A binder for this site has two chemical needs to meet. It must pair with the backbone hydrogen-bonding groups along the edge of a β-strand, and it must cover the hydrophobic side chains beside that strand while accommodating nearby charges. The target is a nucleoside 2-deoxyribosyltransferase from Candidatus Dojkabacteria, possibly one domain of it. All structures and binding changes here are predictions from a computational model, not measurements.

Target sequence: MKIYFAHSTAFDYQEEYYNPIHSASWSKDFELVFPHEHNAGLYDSQGEMRSFDLVVAEVSYPSTGLGIELGWANSIGIPILCIYKKRH

Starting design, a 76-residue minibinder: MSEEYVIAIVVNGKLVVLSDISRDKISSVIGVERFPPEDDKPLARFTTADGRTYTVKRKDGEYRVYDENGEEIPLN

In silico complex, binder last:
């Protein structure tokens, strides 16, 4: 199973998103795709979107790029699991 | 830090709340299974921090979410 981790860059995503995922016991059971962790910096999420089995999205910090990626995943029919801070 | 978080799934452009998470948003929780996409069969299964499991199905182009008792959760 291949999981894409969508997020905006408007927060400390390495500390608040990537690091907890890498520490999670379930993370070793899947192929994890982090758009800003690997060398290229130019990950082609549009071209690779059909290859993902699941999109996990941190949506507390909206951005145009995040919205576009989620639009692609939704149109293809890939399930999107959202995590966001609860409003008070 | 006691931030409250929500885990939800988007189906048919609608948000379905799966669980509240009061301390950890990701690291303790997500059990995820995906199945071959077949009509009216499980497509994905999610496990939340409270140990509950949710199943996503697609029937005739319409996504539906079920709890572990097999009861459909209404779309928002």
């Amino acid at each position: 199973m291949k999981i894409y981790f969508a997020h905006s860059t408007a927060f400390d995503y390495q500390e608040e998103y990537y690091n907890p995922i890498h520490s999670a016991s379930w993370s070793k059971d899947f192929e994890l795709v982090f758009p800003h962790e690997h060398n290229a910096g130019l990950y082609d999420s549009q071209g690779e979107m059909r290859s993902f089995d699941l999109v996990v999205a941190e949506v507390s910090y909206p951005s145009t790029g995040l919205g576009i990626e989620l639009g692609w995943a939704n149109s293809i029919g890939i399930p999107i699991l959202c995590i966001y801070k609860k409003r008070h | 830090m006691s931030e409250e978080y929500v885990i939800a799934i988007v189906v048919n452009g609608k948000l379905v709340v799966l669980s509240d998470i009061s301390r950890d948003k990701i690291s303790s929780v997500i059990g995820v299974e995906r199945f071959p996409p077949e009509d009216d069969k499980p497509l994905a299964r999610f496990t939340t921090a409270d140990g509950r499991t949710y199943t996503v199905k697609r029937k005739d182009g319409e996504y539906r979410v079920y709890d572990e008792n097999g009861e459909e959760i209404p779309l928002n």

The binder's first strand lies along the target's, with Glu4, Val6, Ala8 and Val10 making backbone hydrogen bonds to target Lys86, Tyr84, Cys82 and Ile80, respectively. Binder Phe46, on the fourth strand, rests against target Leu54 and Leu81. Each trial adds mutations to the template, the best design so far, and is compared with it. Mutations always refer to the binder.

Trial 1, E4R/I30T/R58Y/Y63F, ranks far lower than the starting design. The model cannot place this variant reliably, so only the old contacts offer clues. Binder Glu4 lies against target Lys86, where an arginine would bring like charges together. Ile30, in a binder loop, covers target Trp26 and Leu81, a job less suited to small, polar threonine. Either could contribute, while binder positions 58 and 63 have little contact to lose.

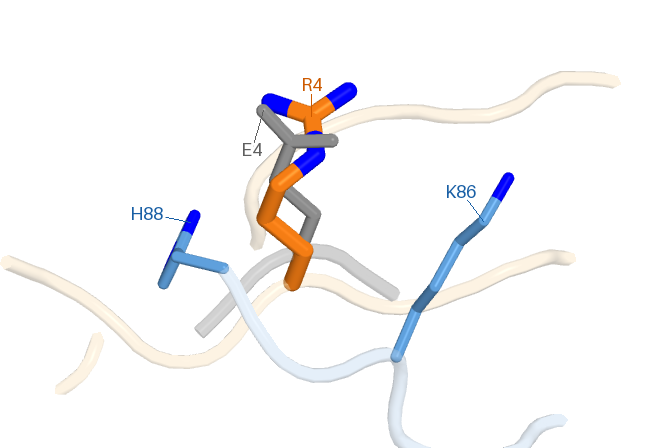
E4R beside target Lys86 and His88, with the old side chain in gray, the new one in orange and target residues in blue. Only one of the repeated predictions is pictured each time, with dashes for its possible hydrogen bonds; the text goes by what most predictions agree on, which may be fewer bonds.

Trial 2 introduces I7V/D20V/R23K/R34V and ranks far higher. On the binder's third strand, Arg34 reached only target Met1, whereas Val34 also meets Phe30 and Leu54. Replacing a charge with a compact hydrocarbon plausibly suits this oily patch, though no single mutation can be credited. Binder Val7 loosens its contact with target Leu81, Val20 gives up a salt bridge to target Lys86, and position 23 stays clear of the interface. Binder Val29 picks up target Trp26 and Leu81. This variant becomes the template.

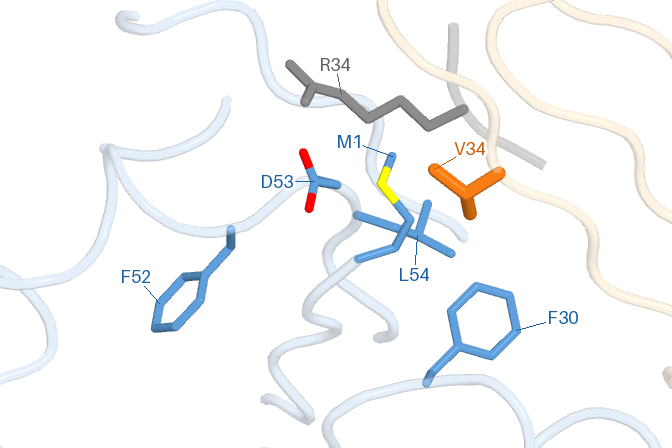
R34V with target Met1, Phe30, Asp53 and Leu54.

In trial 3, Y5K/V10I/G13R/L15M drops far lower in rank, and no dependable complex emerges. In the template, binder Tyr5 spreads over target Ile83, Tyr84 and Lys85. Lysine would remove that ring and set a positive charge near Lys85. Binder Gly13 makes a backbone hydrogen bond to target Asn74 from a loop that may need glycine's flexibility. The changes at 10 and 15 are chemically milder.

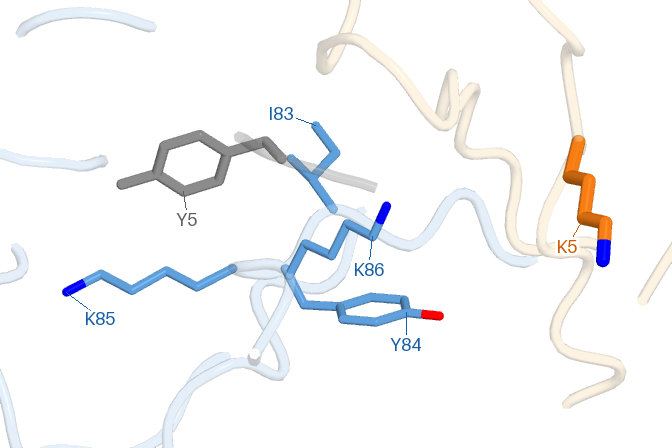
Y5K laid onto the template's pose, with target Ile83, Tyr84, Lys85 and Lys86.

E3Q/A8I/F46N, trial 4, also ranks far lower and leaves the binding mode uncertain. Glutamine cannot keep binder Glu3's salt bridge with target Lys85. Isoleucine adds bulk where binder Ala8 pairs with target Cys82, and asparagine replaces the Phe46 ring that covers target Leu54 and Leu81. A polar amide is a poor partner for two leucines, but the three effects cannot be separated.

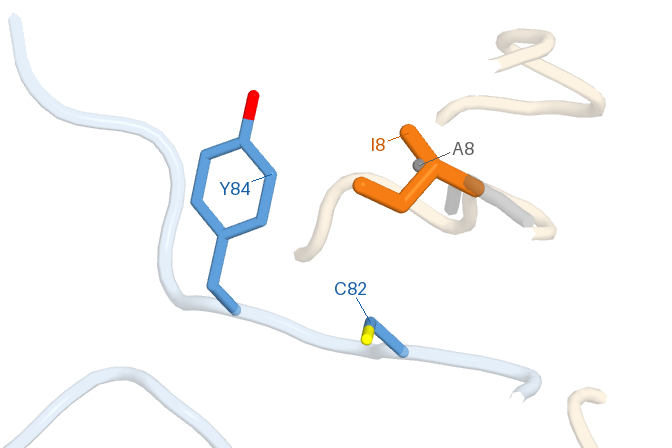
A8I next to target Cys82 and Tyr84.

Trial 5 tests I9M/K25R/V34I, which ranks far lower. Binder Met9 gains contact with target Ile80 and Leu81, and Ile34 keeps valine's partners. In the binder loop, Arg25 retains lysine's salt bridges to target Glu16 and Glu58 and reaches Ile83, but it also approaches the positive Lys85. Binder Ile26 meanwhile loses target Tyr17. Repulsion and a disturbed loop may outweigh the added packing.

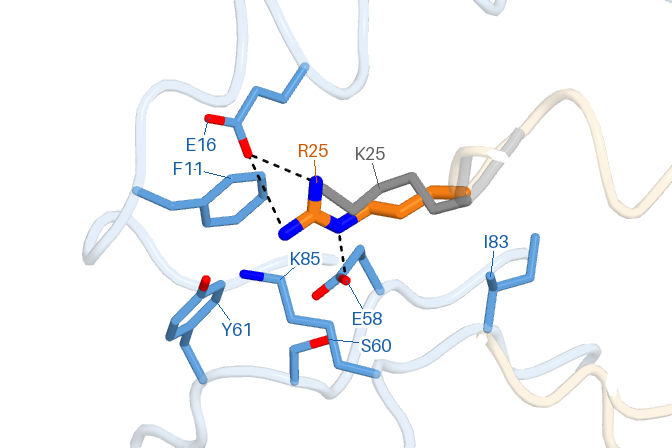
K25R among target Glu16, Glu58, Ile83 and Lys85.

With E3G/Y5F/V10I/K25P, trial 6 ranks lower. Binder Gly3 loses the salt bridge to target Lys85, and Pro25 trades those to target Glu16 and Glu58 for contact with Ile83. Binder Phe5 keeps only Lys85 of tyrosine's three target partners. Ile10 adds target Cys82, but that gain apparently does not cover the losses elsewhere.

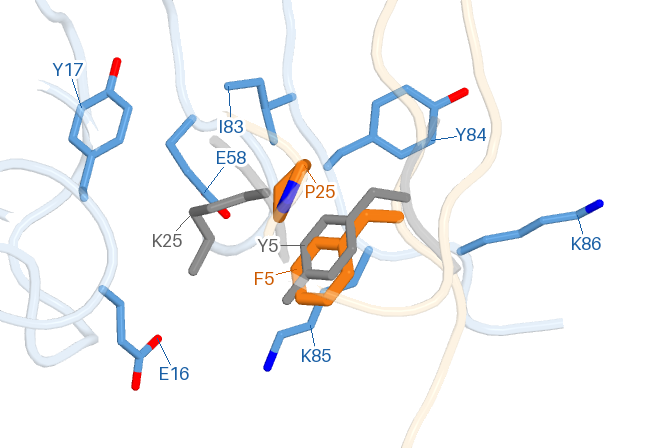
Y5F and K25P with target Glu16, Glu58, Ile83, Tyr84 and Lys85.

Trial 7, V6Y/V11W/K25R, falls far lower, with no trustworthy placement. Binder Val6 pairs with target Tyr84 and nestles against it and Lys86, while Val11 only grazes target Asn74. Two large aromatic rings on this strand could obstruct the pairing. K25R appears in a second poorly ranked variant, though again in company.

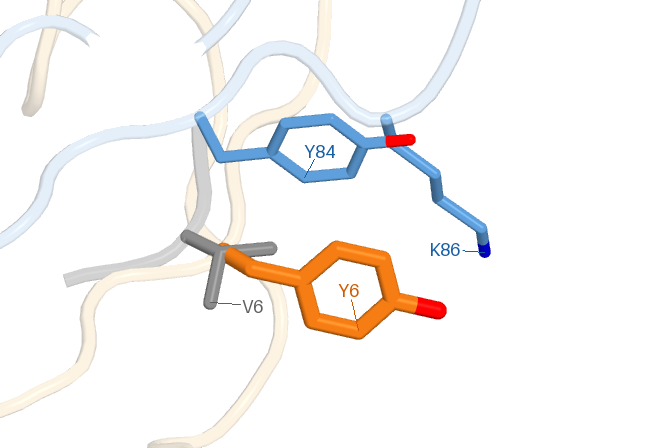
V6Y against target Tyr84 and Lys86.

E4L/V10S/I30K/L43K ranks about level with the template in trial 8. Binder Leu4 and Ser10 keep their backbone hydrogen bonds, illustrating how strand pairing can survive a change of side chain. Salt bridges from binder positions 3 and 4 to target Lys85 and Lys86 disappear. In exchange, Ser10 hydrogen-bonds to target Asn74, and Lys43, on the fourth strand, forms a salt bridge with target Asp53. Binder position 30 remains marginal. Gains and losses may cancel, and the template stays.

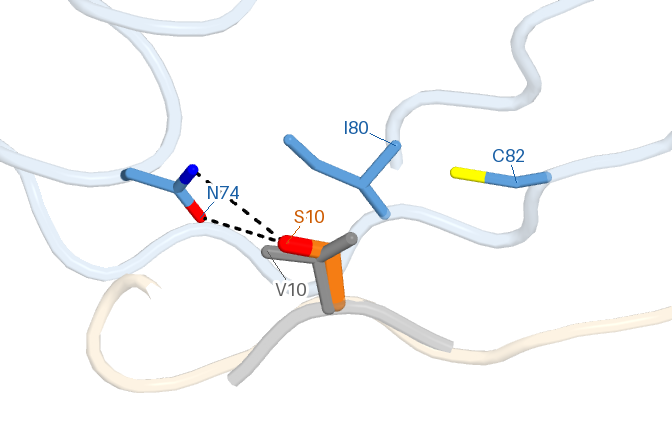
V10S with target Asn74, Ile80 and Cys82.

Trial 9 brings I9W/I26W/E33I/V34Y and a far lower rank. The tryptophans touch more: binder Trp9 reaches target Leu54, Pro79 and Leu81, and Trp26 adds target Ile83. However, binder Tyr34 keeps only target Phe30, and Ile33 has no lasting contact. The whole binder shifts, losing Gly13's hydrogen bond to target Asn74 and Lys25's salt bridge to target Glu16. The rings seem to gain their contacts at the expense of the overall fit.

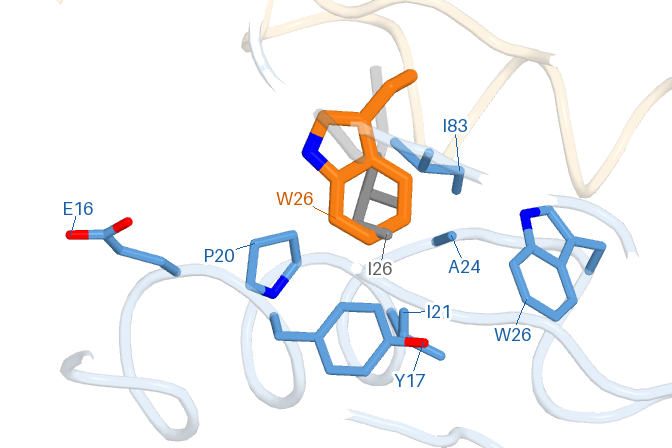
I26W with target Tyr17, Pro20, Ile21 and Ile83.

Trial 10, I9V/K23R/V29I/V34N, ranks far lower too, and its pose is unresolved. Asparagine at binder position 34 would put an amide against target Met1, Phe30 and Leu54, making it a reasonable suspect. Isoleucine might also crowd the spot where binder Val29 meets target Leu81 and Ile83. Binder positions 9 and 23 contribute little direct contact in the template.

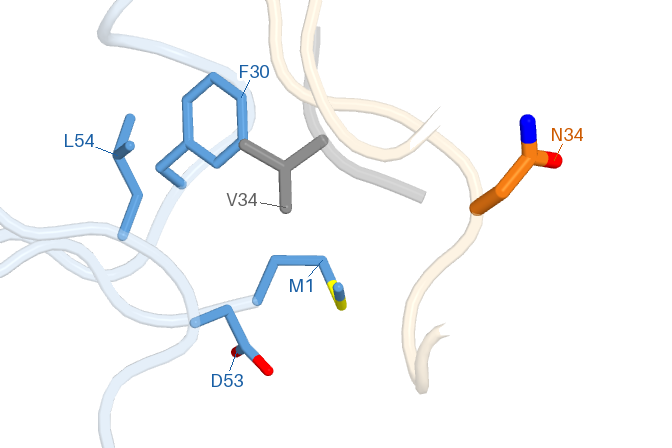
V34N laid onto the template's pose, with target Met1, Phe30, Asp53 and Leu54.

For Y5K/V10I/Y63F in trial 11, the rank is far lower and the model finds no convincing arrangement. Y5K and V10I recur from trial 3. Since Ile10 kept its strand pairing in trial 6, losing the ring at binder position 5 looks the likelier problem. On the binder's sixth strand, Phe63 also lacks the hydroxyl with which tyrosine can hydrogen-bond to the backbone of target Gly77.

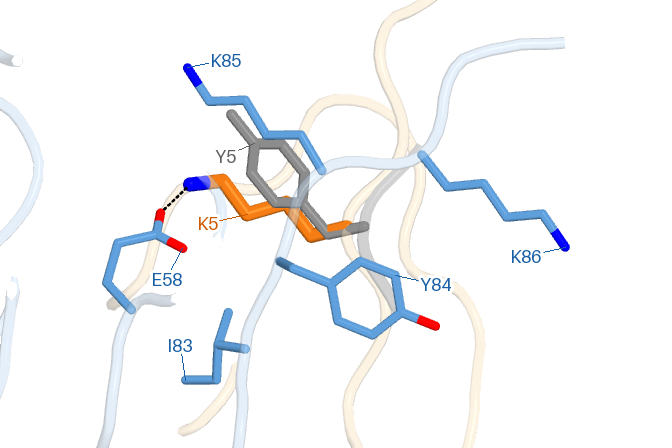
Y5K near target Glu58, Ile83, Tyr84 and Lys85.

Trial 12 combines A8S/L15R/I26F/V34T and lands far lower. Binder Ser8 still pairs with target Cys82, while Arg15 loses a faint contact with target Tyr84. Phe26 extends the binder loop's reach to target Trp26, Val56 and Ile83, but neighboring Lys25 loses target Glu16. Binder Thr34, though shaped like valine, leaves target Met1, Phe30 and Leu54 for Asp53. That again suggests this patch prefers a nonpolar partner.

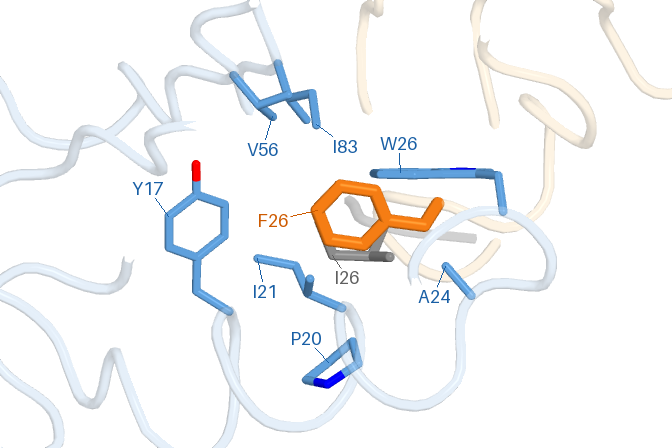
I26F with target Tyr17, Pro20, Ile21, Trp26, Val56 and Ile83.

E3R/V6I/I30R/F46Y ranks far lower in trial 13, without a credible pose. Binder Arg3 would turn an attraction to target Lys85 into repulsion. Tyr46 would bring a hydroxyl toward target Leu54 and Leu81, and Ile6 adds bulk within the paired strand. Position 30 is a weaker suspect, since the binder carried lysine there in trial 8 with no net penalty.

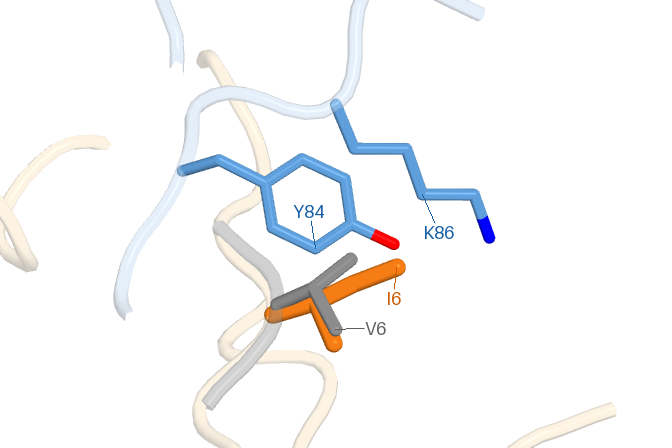
V6I beside target Tyr84 and Lys86.

Trial 14, I9V/V10I/D39E/Y63Q, ranks higher. Binder Val9 now sits against target Leu81, and Ile10 covers target Cys82 as well as Ile80 while keeping its backbone pairing. Gln63 preserves the hydrogen bond to target Gly77, and Glu39 remains outside the interface. Binder Ala44 gains target Pro79, although Val34 loses target Met1. Small adjustments seem to improve the strand's fit. I9V and V10I both appeared in lower-ranked variants, a reminder that a poor combination does not condemn each member. This is the new template.

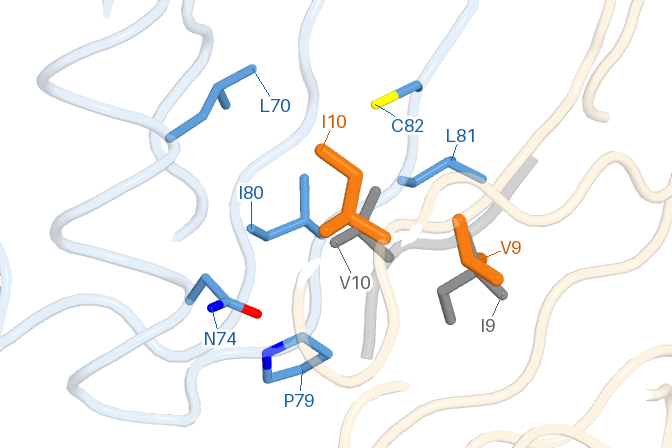
V10I and I9V with target Pro79, Ile80, Leu81 and Cys82.

I26V/S27L/T48L, in trial 15, moves the rank higher again. Binder Ser27 had no stable contact, but Leu27 meets target Tyr17, Ile21 and Ile83 and makes a backbone hydrogen bond to target Trp26. The smaller binder Val26 moves from target Tyr17, Pro20 and Ile21 to Ile83, while Leu48 stays away from the target. Binder Lys25 loses both salt bridges, so the rearranged hydrophobic packing appears to be worth more than those charge pairs. All three mutations are carried forward.

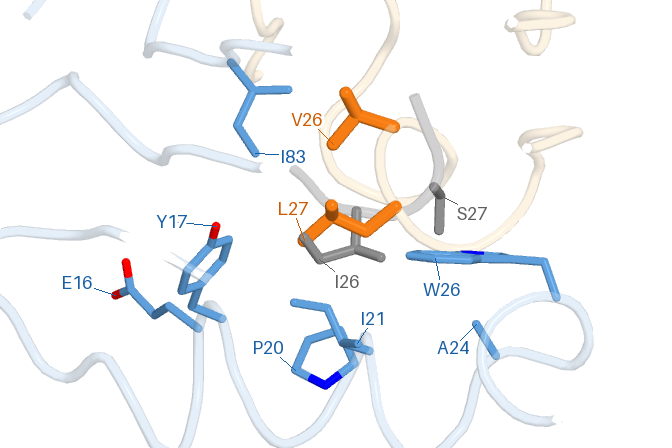
I26V and S27L with target Tyr17, Pro20, Ile21, Trp26 and Ile83.

Trial 16 makes V7T/V17F/V32L/Q63R, which ranks far lower and cannot be positioned with confidence. Binder Val32 contacts target Trp26 and Phe30, where leucine may fit differently, and Arg63 may not reproduce glutamine's hydrogen bond to target Gly77. Binder Val7 and Val17 only brush the target, so their replacements might act through the binder's own fold. The contacts do not settle the cause.

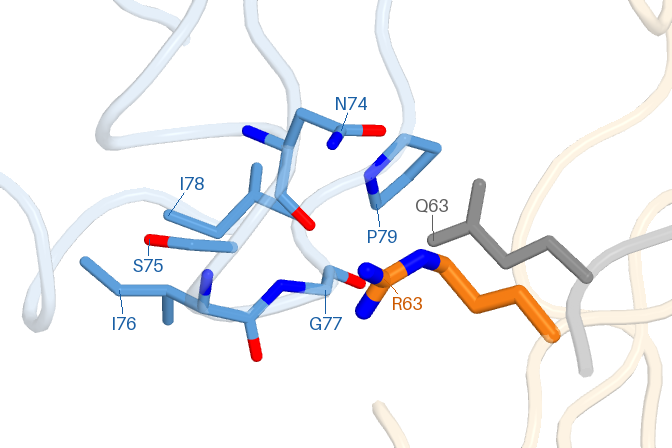
Q63R laid onto the template's pose, with target Ile76, Gly77, Ile78 and Pro79.

In trial 17, L15K/L27A/F35I/L43I ranks far lower. Binder Ala27 loses all of leucine's contacts, and binder Val26 and Ile30 let go of target Ile83 and Trp26. Lys15, on the second strand, gains a hydrogen bond to target Tyr84 but loses Cys82. Binder positions 35 and 43 were peripheral already. Lys25's salt bridges return without rescuing the design, which supports the inference that hydrophobic coverage matters more in this loop.

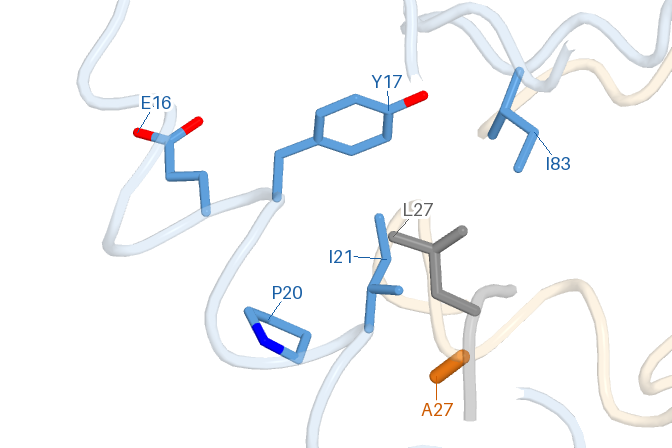
L27A with target Tyr17, Pro20, Ile21 and Ile83.

The best design is the trial 15 variant, which includes the mutations from trials 2 and 14. It ranks far higher than the start, and its predicted interface is confident.

Final sequence: MSEEYVVAVIVNGKLVVLSVISKDKVLSVIGVEVFPPEEDKPLARFTLADGRTYTVKRKDGEQRVYDENGEEIPLN

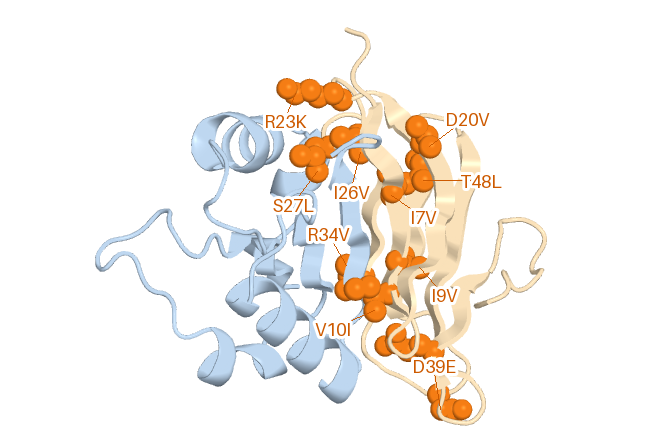
The final complex, with the target in pale blue, the binder in pale orange and side chains that differ from the start as orange spheres.

The predictions favor a binder whose positions 4, 6, 8 and 10 pair with the target strand from Ile80 to Lys86. Along it, they favor modest side chains, as in Val6, Ala8, Val9 and Ile10, with Tyr5 spanning target Ile83 to Lys85. Acidic residues at binder positions 3 and 4 complement target Lys85 and Lys86, though their salt bridges appear exchangeable for other contacts.

Around that strand, the modelled interface prefers well-fitted nonpolar groups: binder Val26 and Leu27 over target Ile83, Tyr17 and Ile21, Val34 against target Met1, Phe30 and Leu54, and Phe46 on target Leu54 and Leu81. Binder Gly13 and a hydrogen-bond donor at 63 engage target Asn74 and Gly77. Although no mutation was tested alone, the rankings argue against positive charges near target Lys85, polar side chains at binder positions 34 and 46, a small residue at 27, and large rings at 6, 9 or 26.